Client: My target is the BRCT domain of DNA ligase 4 from Coccidioides immitis: LRGWLFKNQVLHFVKRRSDSMLSLPLRLASNLARFAGASVANELEDKSITHVVIDTDSQPADVSALRSAISKRVAAGRRIPHLVTIAWIQDSWKAESLLDEERFAP

The starting design is a 78-residue minibinder: SKKKYKVEAEGEDREYTEDELPKLMIKYVMDKIAEGVVDAYKYFRENIASKLPPGVSRAITAIFFALFGFFLYVLDAL

Here is the predicted structure of the unmutated complex.
Amino acid sequence: LRGWLFKNQVLHFVKRRSDSMLSLPLRLASNLARFAGASVANELEDKSITHVVIDTDSQPADVSALRSAISKRVAAGRRIPHLVTIAWIQDSWKAESLLDEERFAP
Amino acid sequence: SKKKYKVEAEGEDREYTEDELPKLMIKYVMDKIAEGVVDAYKYFRENIASKLPPGVSRAITAIFFALFGFFLYVLDAL
Repeated sequence: LRGWLFKNQVLHFVKRRSDSMLSLPLRLASNLARFAGASVANELEDKSITHVVIDTDSQPADVSALRSAISKRVAAGRRIPHLVTIAWIQDSWKAESLLDEERFAP
Repeated sequence: SKKKYKVEAEGEDREYTEDELPKLMIKYVMDKIAEGVVDAYKYFRENIASKLPPGVSRAITAIFFALFGFFLYVLDAL
């Protein structure tokens, strides 16, 4: 059922460094994911995060810094969450199936 | 005072046209409505649906999906 598409997923949405809040595309993707059953983690340090979601047009420097922050989770023995753009959420919703995260890596 | 507002050069001097302001307002309103629909659906799912006959719960759920689908359709058209 589409309402449970993201049932087991815990998403963390990352704003641009220059912004005080999530961009409109990120907020709308968050609302779609939540409607479809996802949980939202407010902090990257949350151990339950399965995916870190960014805006499609994030700057390479911000992406690189985020990848570095994510990789440090390995030292804590935790699984590394997938880094994806909002397209993963949008396209998975359209497909009614969780799509391969590697297709949506920034 | 006014020169204090010179920010990063890239895109700093952008001004919104009369056409851009209505679109920005519509998008903001749509975001707030979508958030409210999601909150209402989650509240229903967590607190009300189990107290209703299953057929009634499914019908109400279908209505929420129709509402949210309409919002997605409208947002895509914008």

What does the site look like?

Consultant: The target offers a hydrophobic surface made of Leu24, Leu28, Leu32, Phe35 and Trp93, accompanied by Arg27, Asn31 and Arg34. The binder's first helix mixes packing with salt bridges to those arginines, and its second helix supplies phenylalanines and leucines. Every structure and effect here comes from a computed assessment of the interface, with nothing measured.

Client: What does F68R do to the binder?

Consultant: It is predicted to be damaging. Phe68, on the binder's second helix, rests against target Leu32 and Phe35, and with arginine the binder cannot be placed reliably. A charge probably suits that oily patch poorly.

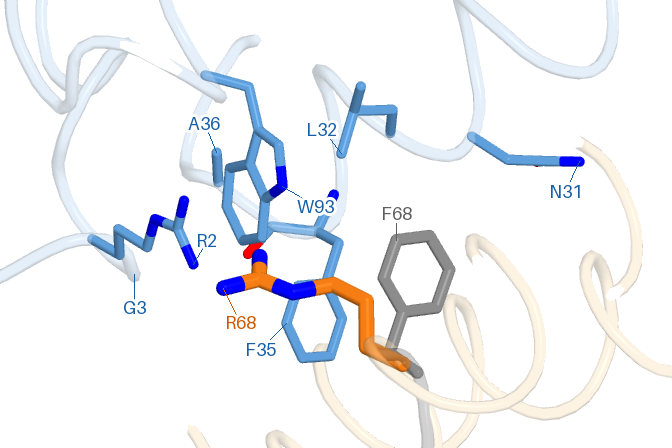
F68R laid onto the earlier pose near target Leu32 and Phe35, with the old side chain gray, the new one orange and target residues blue. The close-ups each come from a single predicted structure, whose polar contacts are dashed; the text counts only contacts that most of the models share.

Client: And D31G, in the first helix?

Consultant: It is tolerated, though the start remains the incumbent, the best design so far. Binder Asp31 touches target Leu24 and Leu28 and forms a salt bridge with Arg27, whereas glycine only grazes target Leu28 and Asn31. The bridge seems dispensable here.

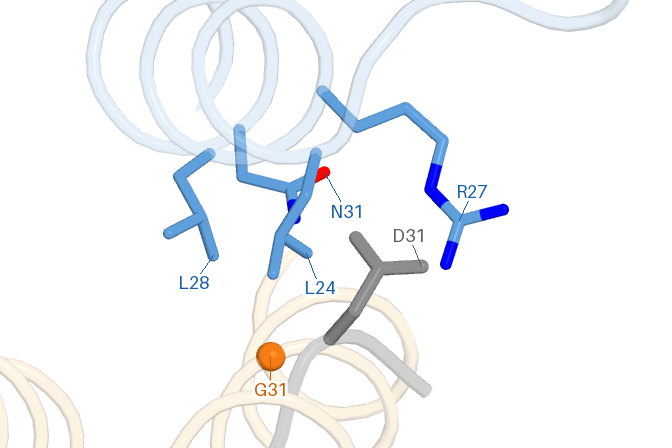
D31G beside target Leu24, Arg27, Leu28 and Asn31.

Client: What about F68L together with L75F?

Consultant: That variant ranks worse. In the incumbent, binder Phe68 covers target Leu32 and Phe35, while binder Leu75 meets target Leu28. The variant has no dependable docking arrangement, and neither replacement can be blamed separately.

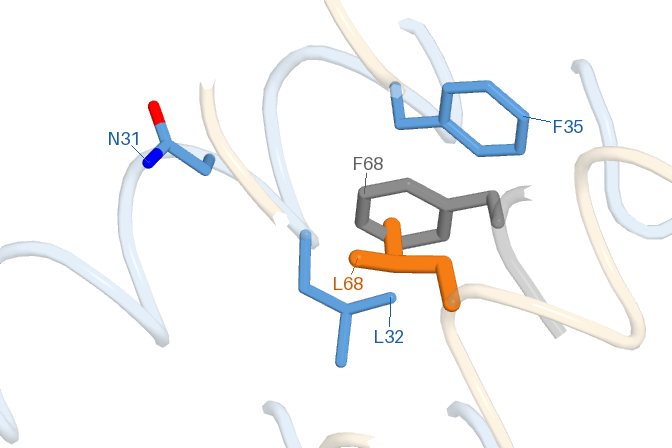
F68L with target Asn31, Leu32 and Phe35.

Client: How does F71Y fare?

Consultant: Computed binding goes up sharply, making this the incumbent. Phe71, on the binder's second helix, has no consistent target contact, while tyrosine brushes target Leu28 and Asn31. Binder Asp31 gains a backbone hydrogen bond to target Asn31 and leaves target Leu24. The added hydroxyl may suit this partly polar edge, but such light contacts hardly explain so large a gain.

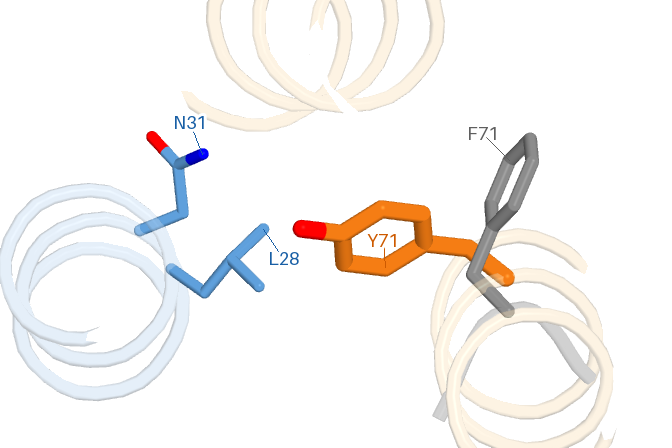
F71Y next to target Leu28 and Asn31.

Client: And its neighbor, L72F?

Consultant: It ranks far worse. Binder Leu72 lies against target Trp93, and with phenylalanine the binder's placement becomes uncertain. The rigid ring may be too bulky for that space.

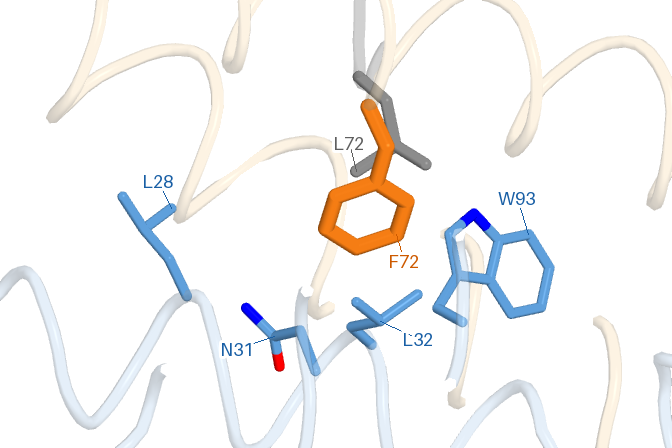
L72F among target Leu28, Leu32 and Trp93.

Client: What happens with E12D, in the binder's loop?

Consultant: This replacement is predicted to be advantageous and is carried forward. Binder Glu12 has no steady partner, but aspartate lies against target Arg16 and forms a salt bridge with it. Binder Glu8 also pairs with target Arg17, and binder Glu10 gains hydrogen bonds to target Arg16 and Leu24. The shorter acid may help the whole loop settle against this basic region.

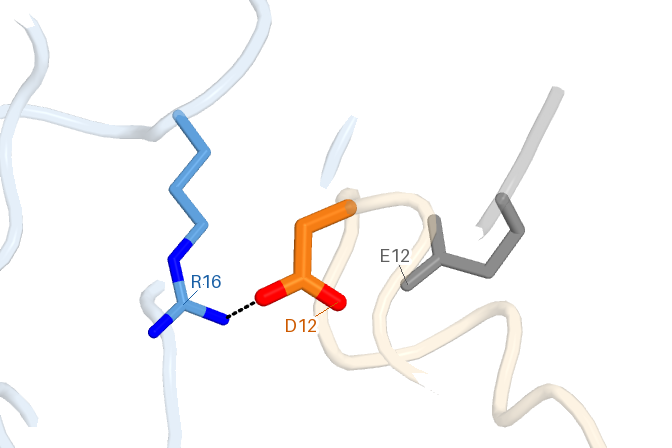
E12D and target Arg16, with the old binder laid onto the new pose.

Client: What about Y28L?

Consultant: Computed binding is about the same, so the incumbent stays. Either side chain reaches target Leu24 from the first helix, suggesting that the ring is unnecessary. The binder's loop exchanges some polar contacts for others.

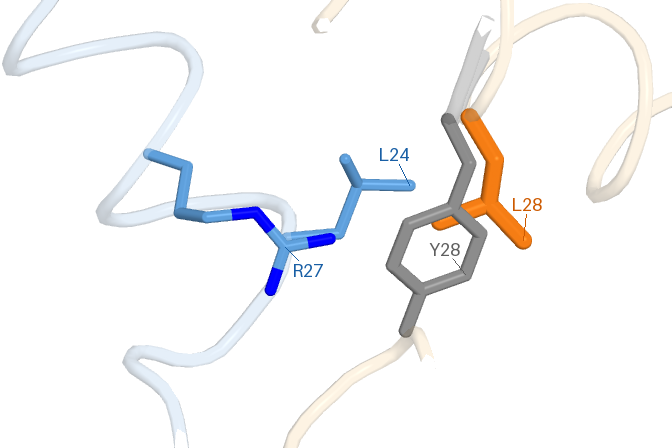
Y28L near target Leu24 and Arg27.

Client: And E10A?

Consultant: It ranks better and becomes the incumbent. Binder Glu10 has a salt bridge to target Arg16 and a hydrogen bond to the backbone of target Leu24. Alanine instead bonds to that leucine backbone to backbone. Binder Ala9 gains a backbone hydrogen bond to target Arg27 and binder Asp13 pairs with target Arg17, although binder Glu8 and Asp12 lose their bridges. A small side chain plausibly lets the loop's main chain fit more closely.

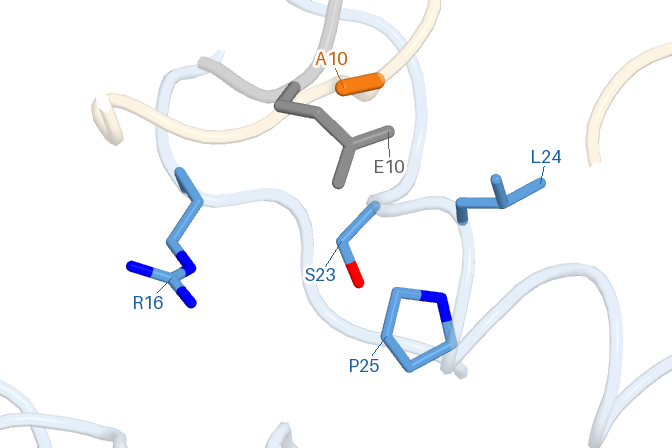
E10A with target Arg16, Ser23, Leu24 and Pro25.

Client: What does K32E do?

Consultant: Computed binding goes down steeply. Lys32, on the binder's first helix, sits near the like charge of target Arg27, yet glutamate finds no lasting partner. Binder Ala34 loses touch with target Asn31, while binder Tyr28 meets target Arg27. These shifts do not explain the size of the drop.

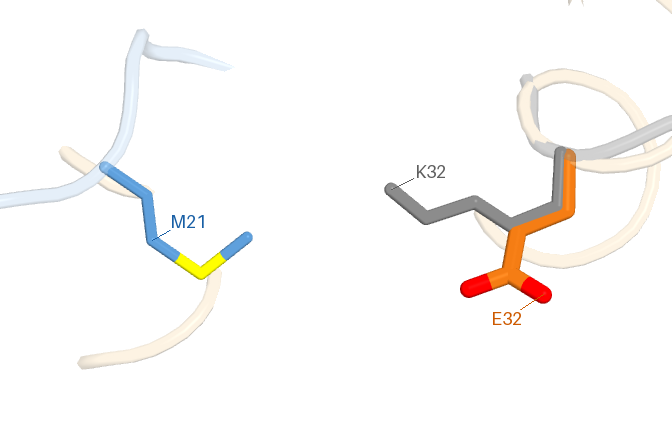
K32E shown with target Met21.

Client: How about L72V?

Consultant: That is predicted to be damaging. Valine still reaches target Trp93 and adds target Leu32, but binder Lys27 and Asp31 come away from target Leu24, and binder Arg45 loses its hydrogen bond to target Gly3. The shorter side chain may change how the helices sit.

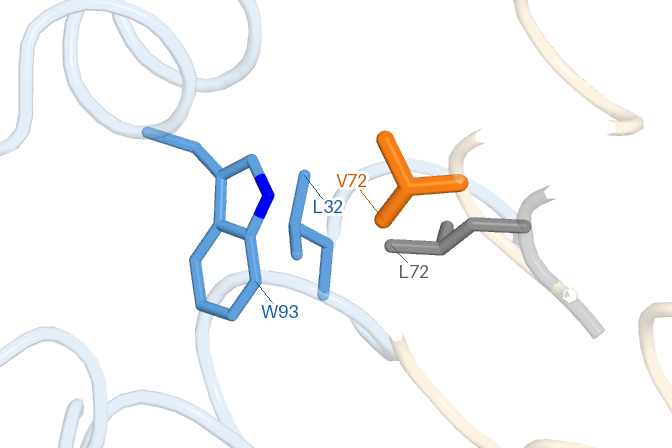
L72V beside target Leu32 and Trp93.

Client: And A10N combined with D31T?

Consultant: The pair ranks worse. Binder Asn10 keeps the backbone bond to target Leu24. Binder Thr31 keeps the packing but lacks aspartate's salt bridge to target Arg27 and side-chain hydrogen bond to target Asn31; binder Glu35 takes over the arginine. This variant alone cannot separate the two effects.

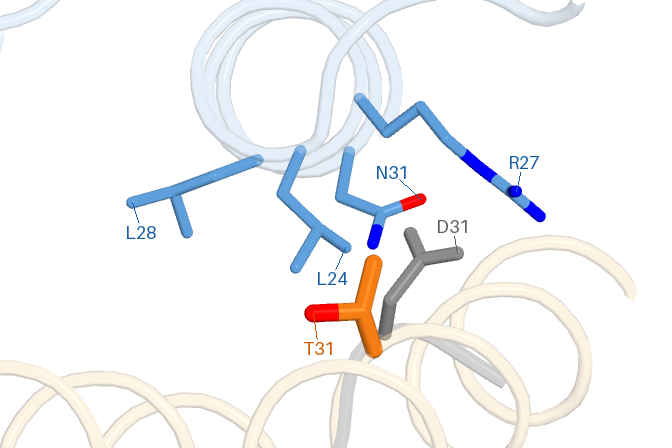
D31T among target Leu24, Arg27, Leu28 and Asn31.

Client: What about G11L?

Consultant: Computed binding goes down. Gly11, in the binder's loop, skims target Arg16 and the stretch from Ser20 to Ser23. Leucine settles against target Met21, but binder Ala9 loses its backbone bond to target Arg27. The loop may depend on glycine's small size or flexibility.

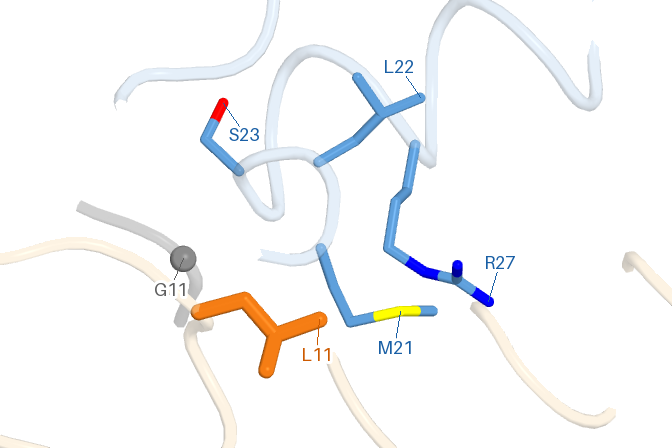
G11L near target Met21, Leu22, Ser23 and Arg27.

Client: And D31T by itself?

Consultant: It is tolerated, without displacing the incumbent. Threonine retains contact with target Arg27 and the backbone bond to target Asn31, while binder Glu35 again supplies the salt bridge. That points to A10N, alone or in combination, as the trouble in the earlier pair.

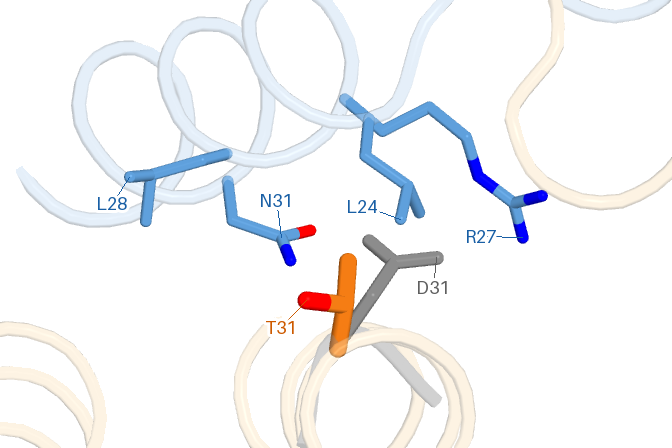
D31T with target Arg27 and Asn31 and the nearby leucines.

Client: How does E8M with L72I compare?

Consultant: It ranks worse. At loop position 8, glutamate lightly touches target Arg17 and Met21, and methionine only the latter. Binder Ile72 merely grazes target Leu32 and Trp93, and binder Arg45 loses its bond to target Gly3. This echoes valine, which also branches close to the backbone, though either replacement could be responsible.

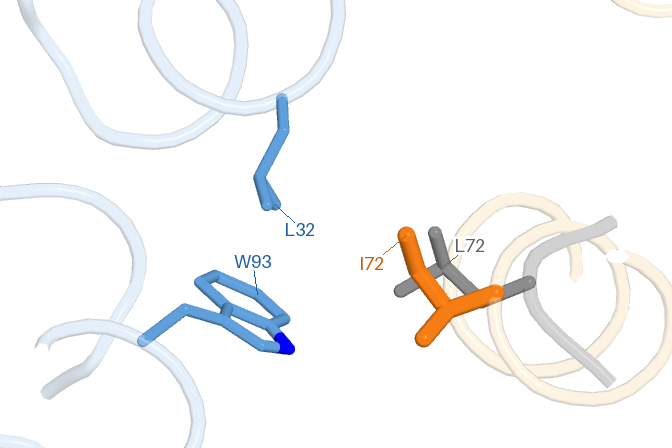
L72I next to target Leu32 and Trp93.

Client: What about Y28L with D31E?

Consultant: Together they are predicted to be advantageous, and both enter the incumbent. Binder Leu28 rests against target Leu24, which the tyrosine only brushes in this background. Binder Glu31 keeps aspartate's polar contacts with target Arg27 and Asn31 and extends its packing to target Leu28. Fuller coverage of the target's leucines may be the reason. Y28L is neutral in an earlier background, but D31E is never tested alone, so the credit stays with the pair.

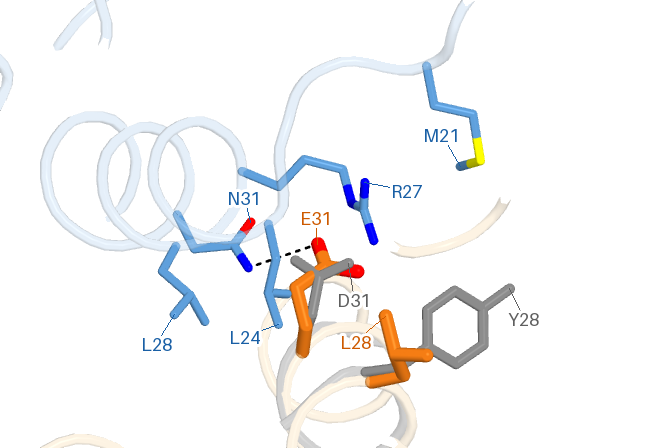
D31E and Y28L with target Leu24, Arg27, Leu28 and Asn31.

Client: And L24P with E35D?

Consultant: The prediction is that they are severely damaging. Binder position 24 stays in faint contact with target Leu24, and binder Asp35 gains a salt bridge to target Arg34, which glutamate only skims. However, binder Ala9 and Ala10 lose their backbone bonds to the target. Proline may distort the first helix and unsettle the loop, though its effect is not isolated.

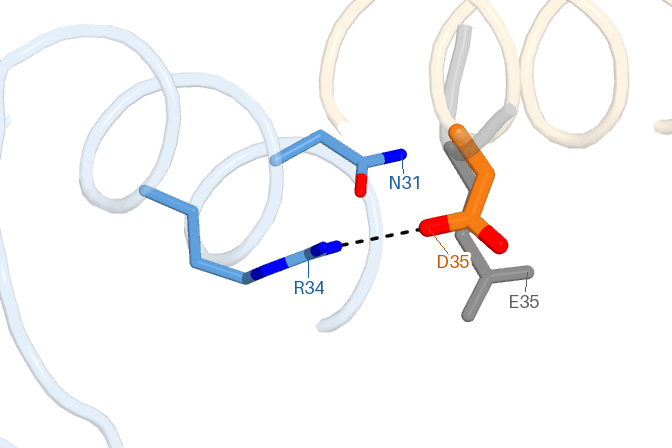
E35D beside target Asn31 and Arg34.

Client: What does Y41M do?

Consultant: The ranking hardly moves, and the incumbent keeps tyrosine. Both side chains lie against target Phe35 from the first helix, and binder Arg45 gains a hydrogen bond to that residue's backbone. Hydrophobic bulk appears sufficient here.

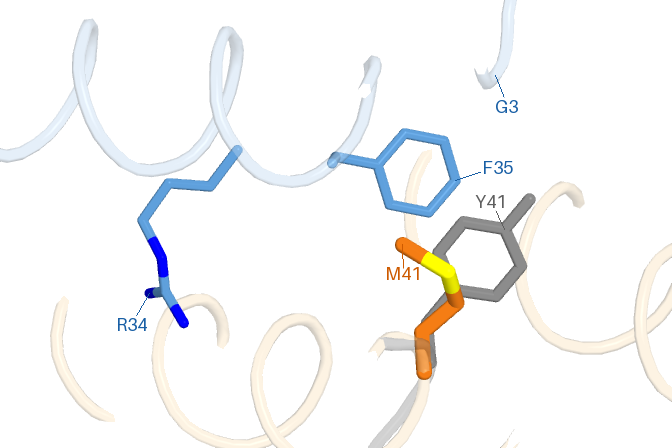
Y41M near target Gly3, Arg34 and Phe35.

Client: How about L24E?

Consultant: This variant ranks worse. Like the binder's leucine, glutamate makes only glancing contact with target Leu24. The binder's loop rearranges, gaining backbone bonds to target Ser20 and Arg27 but losing the one to target Leu24 and its packing against target Arg16. The harm may therefore be indirect.

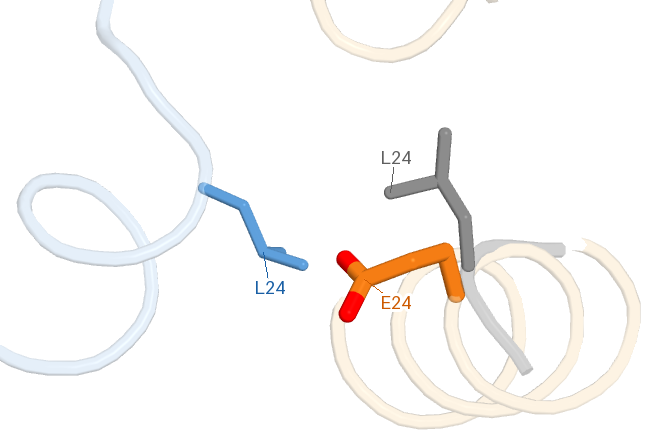
The binder's L24E with target Leu24.

Client: And R14A?

Consultant: It is tolerated but not carried forward. Arg14, in the binder's loop, forms a salt bridge with target Asp57 while sitting near the positive target Arg16. Alanine removes both the attraction and the repulsion, which may roughly cancel.

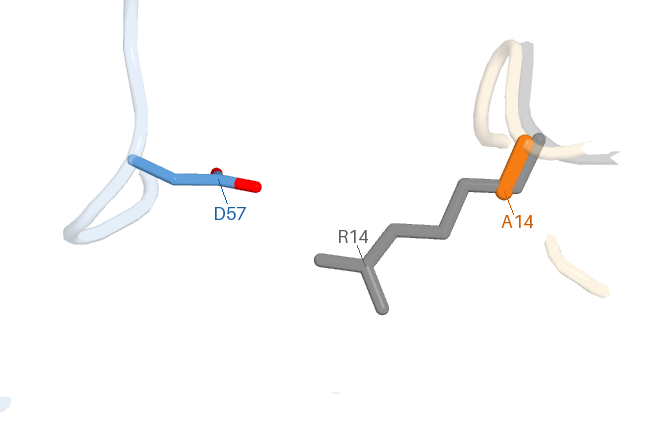
R14A shown with target Asp57.

Client: Which design is best overall?

Consultant: The one carrying E10A, E12D, Y28L, D31E and F71Y. It ranks far better than the start, and its interface is predicted with confidence. Its sequence is: SKKKYKVEAAGDDREYTEDELPKLMIKLVMEKIAEGVVDAYKYFRENIASKLPPGVSRAITAIFFALFGFYLYVLDAL

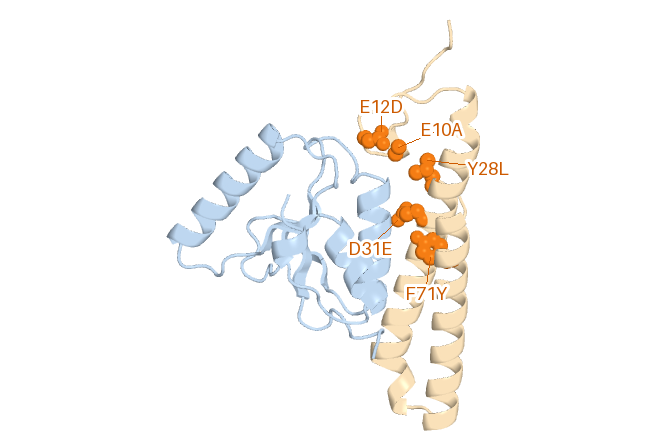
The final complex, with the target pale blue, the binder pale orange and the side chains that differ from the start as orange spheres.

Client: So what does this target want from a binder?

Consultant: The predictions favor a closely fitted hydrophobic center: binder Phe68 against target Leu32 and Phe35, and binder Leu72 against target Trp93. Binder Val38, Phe65 and Leu75 extend that packing, with tyrosine or methionine at 41. Tyrosine is strongly preferred to phenylalanine at binder position 71.

On the first helix, they favor Leu28 with Glu31, covering target Leu24, Arg27 and Leu28, although position 31 tolerates losing its charge in earlier backgrounds. In the binder's loop, they favor small residues, Ala10 and Gly11, with backbone bonds to target Leu24 and Arg27, followed by aspartates near target Arg16 and Arg17.

In the binder, they disfavor arginine at 68, phenylalanine or valine at 72, leucine at 11, and glutamate at 24 or 32, as well as L24P paired with E35D. Although this site is rich in arginine, adding an acid or a salt bridge does not reliably raise computed binding.